Designing a nanobody against a cyclophilin-like fold protein from Saprospira

A tryptophan, the largest side chain a protein can offer, sits in a loop of our target, a cyclophilin-like fold protein from Saprospira. Nearby strands carry a mix of aromatic, aliphatic and charged residues.

The target sequence, which may be one domain of the protein: MQFQLVNERFMLHGRLFDNAWANALSQELPLKQLLVEDYAGCEKIMRRPKKLQSAQALGGHAARAGELCYYAPWGNLCLFYKDFRYADGLLLLGQVHEPAQSWSSIDDIYFDFQLIH

The starting binder, a nanobody of 122 residues: QVQLQESGGGLVQPGGSLTLSCAASGYTDDILAMGWFRQAPGKENEGVAAITTDIGFTTYADSVKGRFTISRDNAKDTVYLRMNSLKPEDTAIYYCASTDPRGRYMFDANYWGQGTQVTVSS

Predicted complex (target, then binder):
């Protein structure tokens, strides 16, 4: 499944992988007016009011730059622009196609998160 | 401000069990997770186990998986660490800790207890 993060100034493209948690996110899309915040110079966080639900057991992941993840303990969507250490409860959902340096400076900006064809 | 009070430490033989408890008091509304760290003499502090207050998600250090179990009470202001199959290398001061929204991940503790000694020796 293809997605975009879009507002009046920016458009980023990516794909969701075929796994239970990524499929759970896809069923909640579109998400309007997500605030994208920088955290620790490694990732962009999009906080969600409603946590994802899946029957799949939680695992962990060591994120790489460009990856979209879900941190289940807090219910955040995480878009990494640098590699990150293994974190239990961090779940790989997909990736952004654009090089990380083209969007790593985004901060305190709202985006719509939506599927495309 | 959050106060954390540990109890349940002591001396135990290898293969034995202990249960630690930690009670949180003060302004606890922003606690997202509570957990345990430990520090052996001359060693770095390490995360042992943590549990979220809302959904009960747990995480463990690899060295304790299958032996230690973290749990919480119904009010979510007290957590327990049941330690089974204890080994001499589990000897440490065990600290209760809590994470609030300033922490990014479950082991990003903001408040700390005073510590309780666990000693595993024959």
């Amino acid at each position: 499944m293809q997605f975009q993060l879009v507002n009046e100034r920016f458009m980023l493209h990516g794909r969701l992988f075929d796994n239970a948690w990524a499929n759970a996110l896809s069923q909640e899309l579109p998400l309007k007016q997500l605030l994208v915040e920088d955290y620790a110079g490694c990732e962009k966080i999009m906080r969600r009011p409603k946590k994802l639900q899946s029957a799949q057991a939680l695992g962990g992941h060591a994120a790489r730059a460009g990856e979209l993840c879900y941190y289940a303990p807090w219910g955040n969507l995480c878009l990494f622009y640098k590699d990150f250490r293994y974190a239990d409860g961090l779940l790989l959902l997909g990736q952004v196609h654009e090089p990380a340096q083209s969007w790593s400076s985004i901060d305190d900006i709202y985006f719509d998160f939506q599927l495309i064809h | 401000q959050v106060q954390l009070q540990e109890s349940g430490g002591g001396l135990v033989q290898p293969g034995g069990s202990l249960t630690l408890s930690c009670a949180a008091s003060g302004y606890t509304d922003d606690i997202l997770a509570m957990g345990w760290f430990r520090q052996a003499p001359g060693k770095e502090n390490e995360g042992v186990a943590a549990i979220t207050t809302d959904i009960g998600f747990t995480t463990y250090a690899d060295s304790v998986k299958g032996r230690f179990t973290i749990s919480r009470d119904n009010a979510k202001d007290t957590v327990y660490l049941r330690m089974n199959s204890l080994k001499p290398e589990d000897t440490a001061i065990y600290y209760c800790a809590s994470t609030d929204p300033r922490g990014r991940y479950m082991f990003d503790a903001n408040y700390w207890g005073q510590g309780t000694q666990v000693t595993v020796s024959s």

Residues are numbered sequentially along each chain, with no antibody numbering scheme, and CDR1, CDR2 and CDR3 are the nanobody's three variable loops. Everything here is computed: the structures are predictions, and a model, not an assay, decides each outcome. Each mutant is made from the best design so far, called the template, and compared with it. The first template is the starting nanobody, which the model cannot place on the target with any certainty.

1. The first mutant puts arginine in place of Asp54 and asparagine in place of Phe57, both in the binder's CDR2. The predicted verdict on binding: worsened. One edit reverses a charge, and the other trades an aromatic ring for a small polar amide. Neither design has a reliable position on the target, so contacts cannot explain the loss, and we cannot blame either edit alone. Both are dropped.

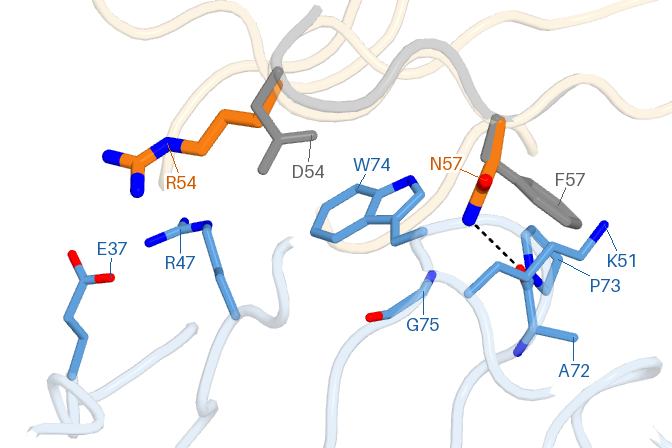
Arginine in place of Asp54 and asparagine in place of Phe57, with the old binder laid onto the new pose, old side chains in gray, new ones in orange and target residues, including Arg47, Lys51 and Trp74, in blue. Only one of the repeated predictions is pictured each time, with dashes for its possible hydrogen bonds; the text follows the consensus of the predictions, so the two can differ.

2. Leucine goes in place of Ala33 in CDR1, and isoleucine in place of Arg104 in CDR3. This mutant is expected to bind the target worse. Both edits make the loops more hydrophobic, but the nanobody still finds no convincing way to dock, which leaves the cause open. The starting sequence remains the template.

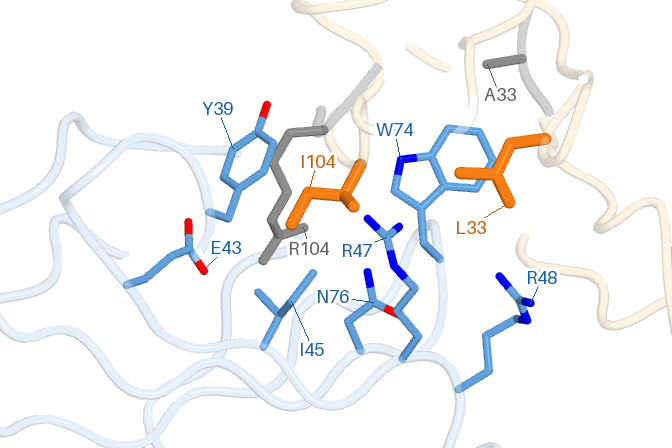
Leucine in place of Ala33 and isoleucine in place of Arg104, with target residues including Tyr39, Glu43, Arg47 and Trp74.

3. Two edits arrive together in CDR3: arginine in place of Pro101 and isoleucine in place of Met106. For predicted binding, the pair is beneficial, and there is now a complex clear enough to read. The binder's Ile106 rests against the target's Trp74, while its backbone hydrogen bonds to the target's Tyr71. A branched hydrocarbon is a natural partner for a tryptophan ring. The binder's Arg101 looks less comfortable, since it lies close to another positive charge, the target's Arg47. This mutant alone cannot divide the credit, and both edits enter the template.

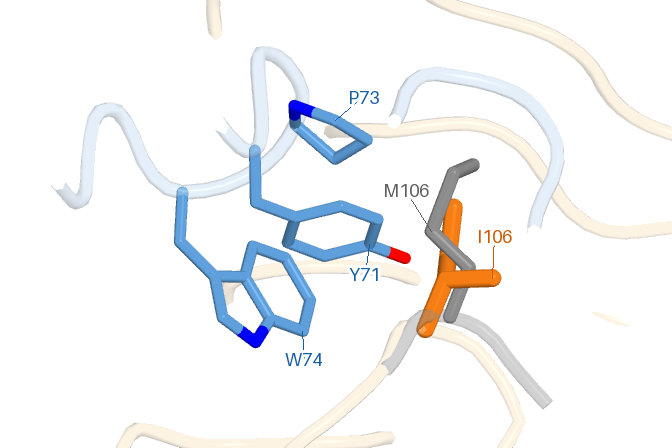
Isoleucine in place of Met106, with the target's Tyr71, Pro73 and Trp74.

4. Methionine goes back in place of Ile106, while the binder keeps Arg101. In the model, this mutant binds the target worse. Isoleucine has defined contacts with the target's Tyr71 and Trp74, but with methionine the whole placement becomes uncertain again. So Ile106 matters in its own right, perhaps because its compact, branched shape settles against the tryptophan better than a flexible chain does. It stays.

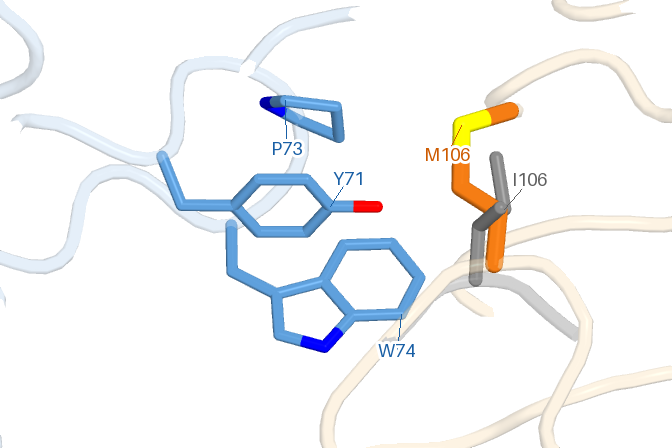
Methionine in place of Ile106, with the target's Tyr71, Pro73 and Trp74.

5. Next comes alanine in place of Arg104 in CDR3. The prediction is that this mutant will lose a great deal of affinity. In the template, the arginine forms a salt bridge with the target's Glu43 and lies against that residue, Tyr39, Ala40 and Phe84. Its backbone also hydrogen bonds to the target's Tyr39 and Trp74. A methyl group has neither the charge nor the reach for those side chain contacts, which may be why no dependable complex emerges. The template keeps its arginine.

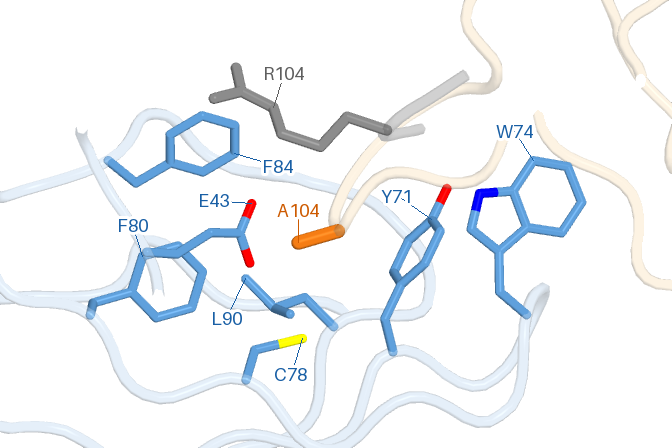
Alanine in place of Arg104, laid onto the earlier design's pose, with target residues including Glu43, Tyr71, Trp74 and Phe84.

6. In CDR1, isoleucine goes in place of Leu32. Against the target, this form is predicted to perform worse than the template. Leu32 leans on the target's Trp74, whereas the mutant has no trustworthy docking position. The two side chains are isomers, so the difference presumably lies in shape: isoleucine branches closer to the backbone and may present a poorer surface to the ring. Leucine is retained.

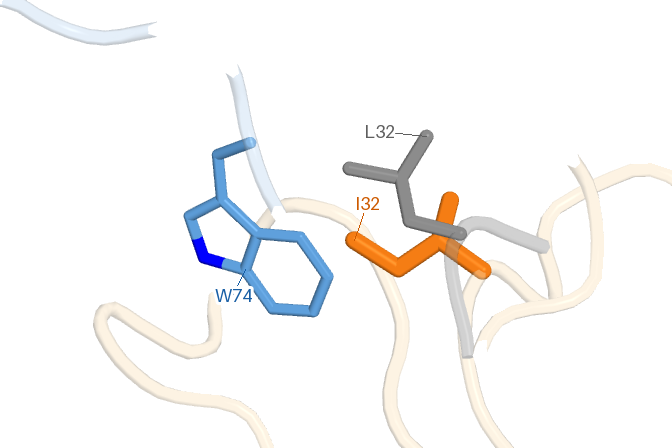
Isoleucine in place of Leu32, with the target's Trp74.

7. This mutant carries tyrosine in place of Ile106 in CDR3. The computed verdict on binding: much worsened. Isoleucine sits against the target's Trp74 with its backbone bonded to Tyr71, but with tyrosine the model no longer settles on a complex. Pairing one aromatic ring with another can sound attractive, yet the space here may be too tight for a large, rigid side chain. The edit is discarded.

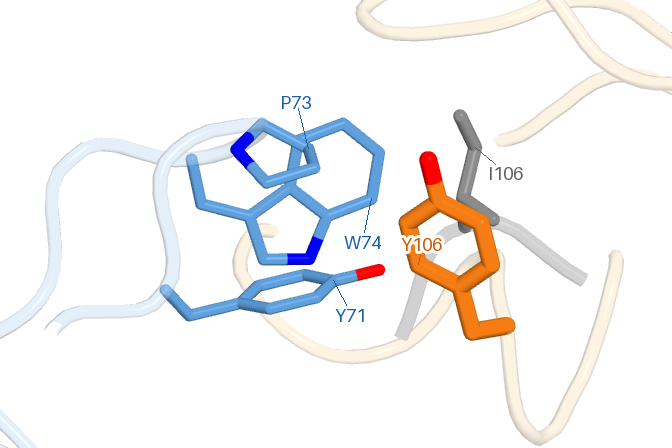
Tyrosine in place of Ile106, laid onto the earlier design's pose, with the target's Tyr71, Pro73 and Trp74.

8. Aspartate goes in place of Gly56 in CDR2. This mutant is expected to bind the target better. The glycine has no consistent contact with the target, and the aspartate only brushes the target's Lys51 and Leu58. A negative charge near a lysine could help, as could a less flexible loop, but such light contacts do not really explain the gain. Asp56 joins Arg101 and Ile106 in the template.

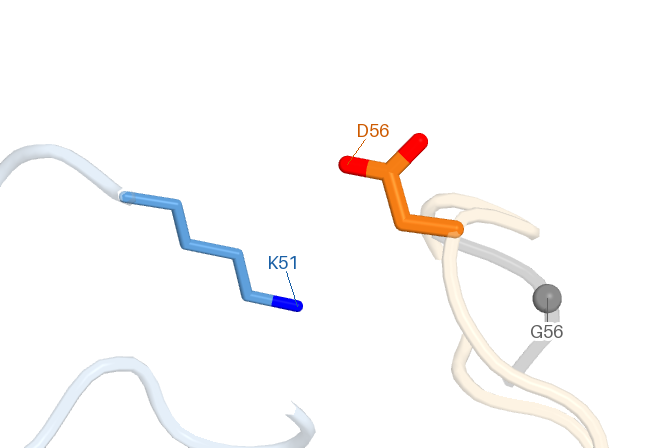
Aspartate in place of Gly56, with the target's Lys51.

9. Back in CDR3, tyrosine goes in place of Gly103. For modelled binding, this edit is very harmful. The glycine's backbone hydrogen bonds to the target's Trp74, and the tyrosine keeps that bond, so the contacts leave the loss unexplained. One possibility is that the loop accommodates a bulky ring poorly, with no new interaction to pay for it. Glycine stays.

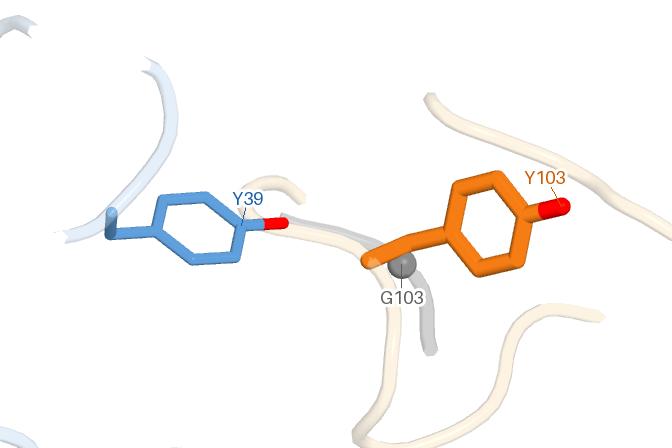
Tyrosine in place of Gly103, with the target's Tyr39.

10. Arginine goes in place of Thr99, near the start of CDR3. In the prediction, this mutant binds the target far worse. Thr99 is another binder residue in close contact with the target's Trp74, and with arginine there the nanobody cannot be placed reliably. A long, charged side chain plausibly disrupts a fit that suits the short threonine. The template is unchanged.

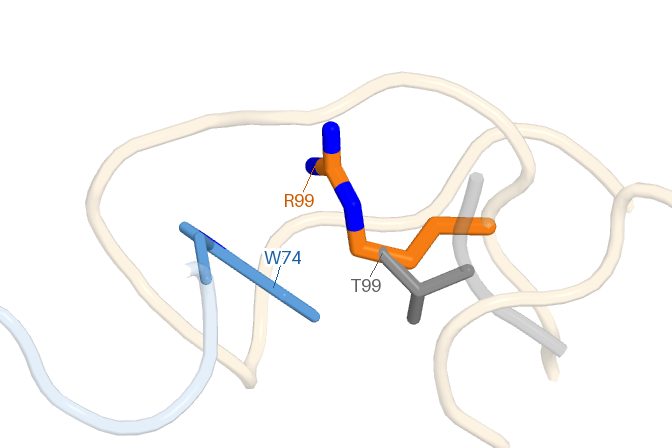
Arginine in place of Thr99, with the target's Trp74.

11. Valine now goes in place of the binder's Gly103. The model predicts that this mutant will lose affinity. The backbone hydrogen bond to the target's Trp74 disappears, and valine makes only glancing contact with that residue and the target's Tyr39. Valine restricts the backbone much more than glycine does, which may pull the loop out of position. Since tyrosine keeps the bond and fares worse still, bulk is the likelier common problem. Valine is not kept.

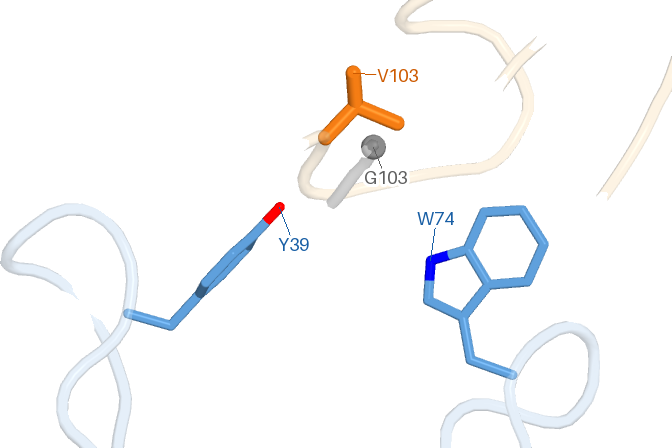
Valine in place of Gly103, with the target's Tyr39 and Trp74.

12. At the same position, serine goes in place of Gly103. Against the target, this form is computed to perform on a par with the template. Serine preserves the backbone hydrogen bond to the target's Trp74. Taken together, serine, valine and tyrosine suggest that the position tolerates a small side chain and pays more as size increases. With nothing gained, the template keeps glycine.

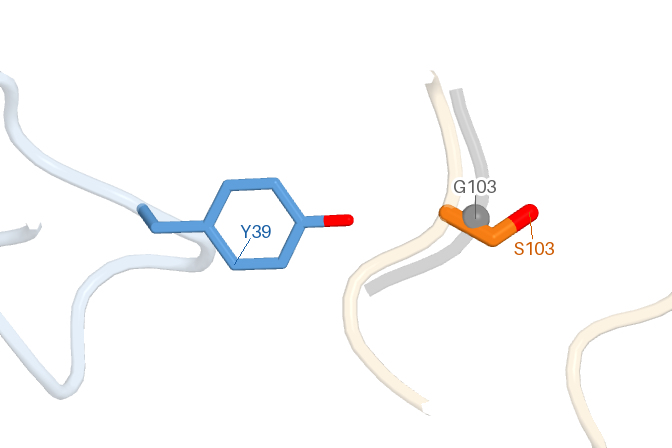
Serine in place of Gly103, with the target's Tyr39.

13. One step along CDR3, tyrosine goes in place of Arg104. The predicted verdict on binding: greatly improved. In the current template, the arginine lies against the target's Tyr39 and bonds through its backbone to Trp74, but its earlier salt bridge with Glu43 is no longer seen. Tyrosine nestles among the target's Glu37, Tyr39, Ile45 and Arg47, and hydrogen bonds to Glu37. Its binder neighbours Arg101 and Gly103 also gain backbone hydrogen bonds to the target's Arg47. A ring tipped with a hydroxyl seems well matched to this partly greasy, partly charged surface, and removing a positive charge near Arg47 may help too. Tyr104 enters the template.

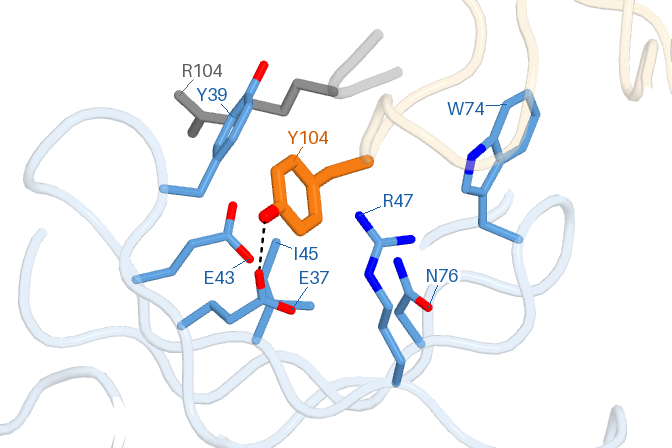
Tyrosine in place of Arg104, with target residues including Glu37, Tyr39, Ile45 and Arg47.

14. Phenylalanine goes in place of the binder's Ile106. This mutant is expected to bind the target far worse. The template's contacts with the target's Tyr71 and Trp74 give way to an uncertain placement. Phenylalanine is tyrosine without the hydroxyl, so the earlier loss with tyrosine here is unlikely to be the hydroxyl's fault alone. With methionine also falling short, the position appears to favor isoleucine's particular shape, and Ile106 stays.

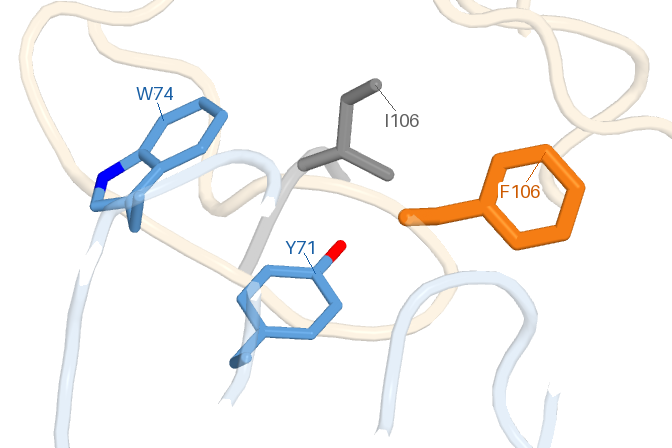
Phenylalanine in place of Ile106, laid onto the earlier design's pose, with the target's Tyr71 and Trp74.

15. This mutant has tyrosine in place of Arg102 and isoleucine in place of Tyr105, both in CDR3. For predicted binding, the pair is very harmful. Arg102 only grazes the target's Arg47, while the new tyrosine presses against both Arg47 and Trp74. Tyr105, however, has much to lose: it fits against the target's Tyr39, Glu43, Tyr71 and Phe84 and hydrogen bonds to Glu43. The isoleucine instead meets the target's Pro73 and Trp74, with a backbone hydrogen bond to Tyr71, and the nanobody shifts. The binder's Thr52 reaches Trp74 as its Ala33 and Thr99 lose touch with that residue. Its Tyr104 picks up contact and a hydrogen bond with the target's Glu43, and its Arg101 loses the backbone bond to the target's Arg47. Losing Tyr105 is a plausible cause, but the edits are not tested separately. Neither is kept.

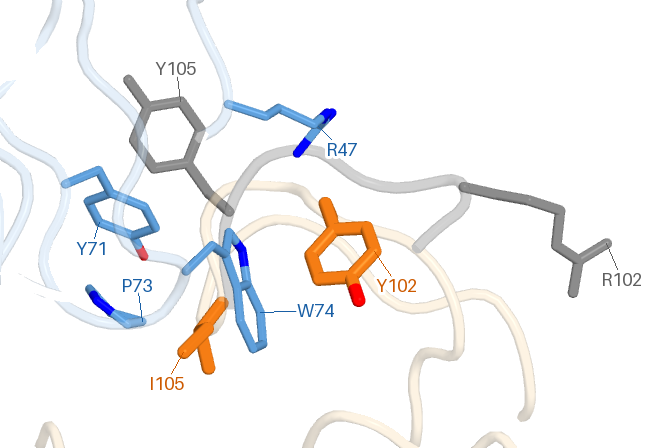
Tyrosine in place of Arg102 and isoleucine in place of Tyr105, with the old binder laid onto the new pose and the target's Arg47, Tyr71, Pro73 and Trp74.

16. In CDR2, glutamate goes in place of Asp54. In the model, this mutant binds the target about as well as the template. Aspartate forms a salt bridge with the target's Lys51, whereas glutamate, one carbon longer, finds no lasting partner. That suggests the bridge contributes little, as is common for charge pairs exposed to water. Asp54 remains.

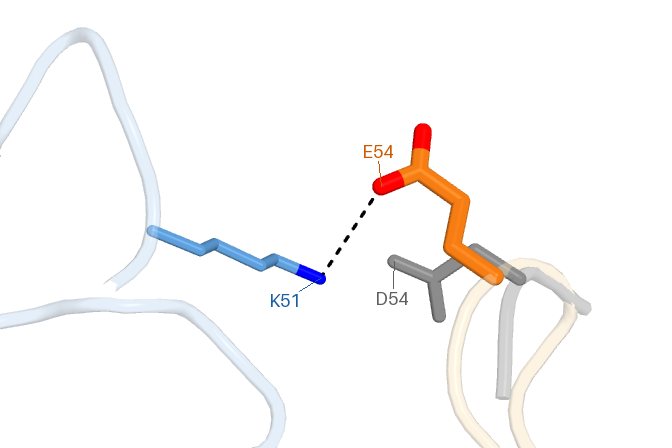
Glutamate in place of Asp54, with the target's Lys51.

The best design overall is mutant 13, with aspartate in place of Gly56, arginine in place of Pro101, tyrosine in place of Arg104 and isoleucine in place of Met106. It is predicted to bind far better than the starting nanobody, and its interface is modelled with confidence.

Its sequence: QVQLQESGGGLVQPGGSLTLSCAASGYTDDILAMGWFRQAPGKENEGVAAITTDIDFTTYADSVKGRFTISRDNAKDTVYLRMNSLKPEDTAIYYCASTDRRGYYIFDANYWGQGTQVTVSS

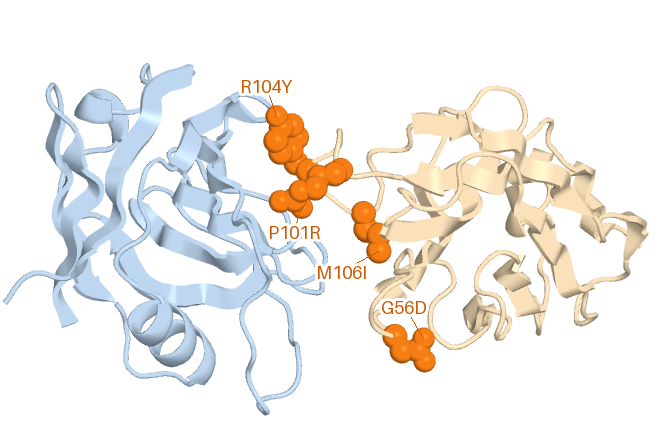
The whole final complex, with the target in pale blue, the binder in pale orange and the side chains that differ from the start as orange spheres.

So what does this target want? The predictions favor a close fit of small and aliphatic side chains around its Trp74, supplied by the binder's Leu32, Ala33, Thr99 and Ile106. Shape seems to count as much as greasiness here. The results argue against methionine or either ring tried at 106, isoleucine at 32 and arginine at 99.

On the target's strands, the predictions favor tyrosines from CDR3. Tyr104 reaches the target's Glu37, Tyr39, Ile45 and Arg47, while Tyr105, never edited alone, meets its Tyr39, Glu43, Tyr71 and Phe84. Binder position 103 does best as glycine or serine, with valine and tyrosine to be avoided. The loop's backbone contributes as well, hydrogen bonding to the target's Arg47, Tyr71 and Trp74.

In CDR2, the modelled Phe57 lies against the target's Leu58, Pro73, Asp88 and Gly89, and Thr59 hydrogen bonds to Asp88, though neither is tested alone. Near the target's Lys51, the predictions favor aspartate over glycine at binder position 56 and accept either acid at 54. Above all, they favor a CDR3 that stays small at 103, offers tyrosine at 104 and sets isoleucine at 106 against the target's tryptophan.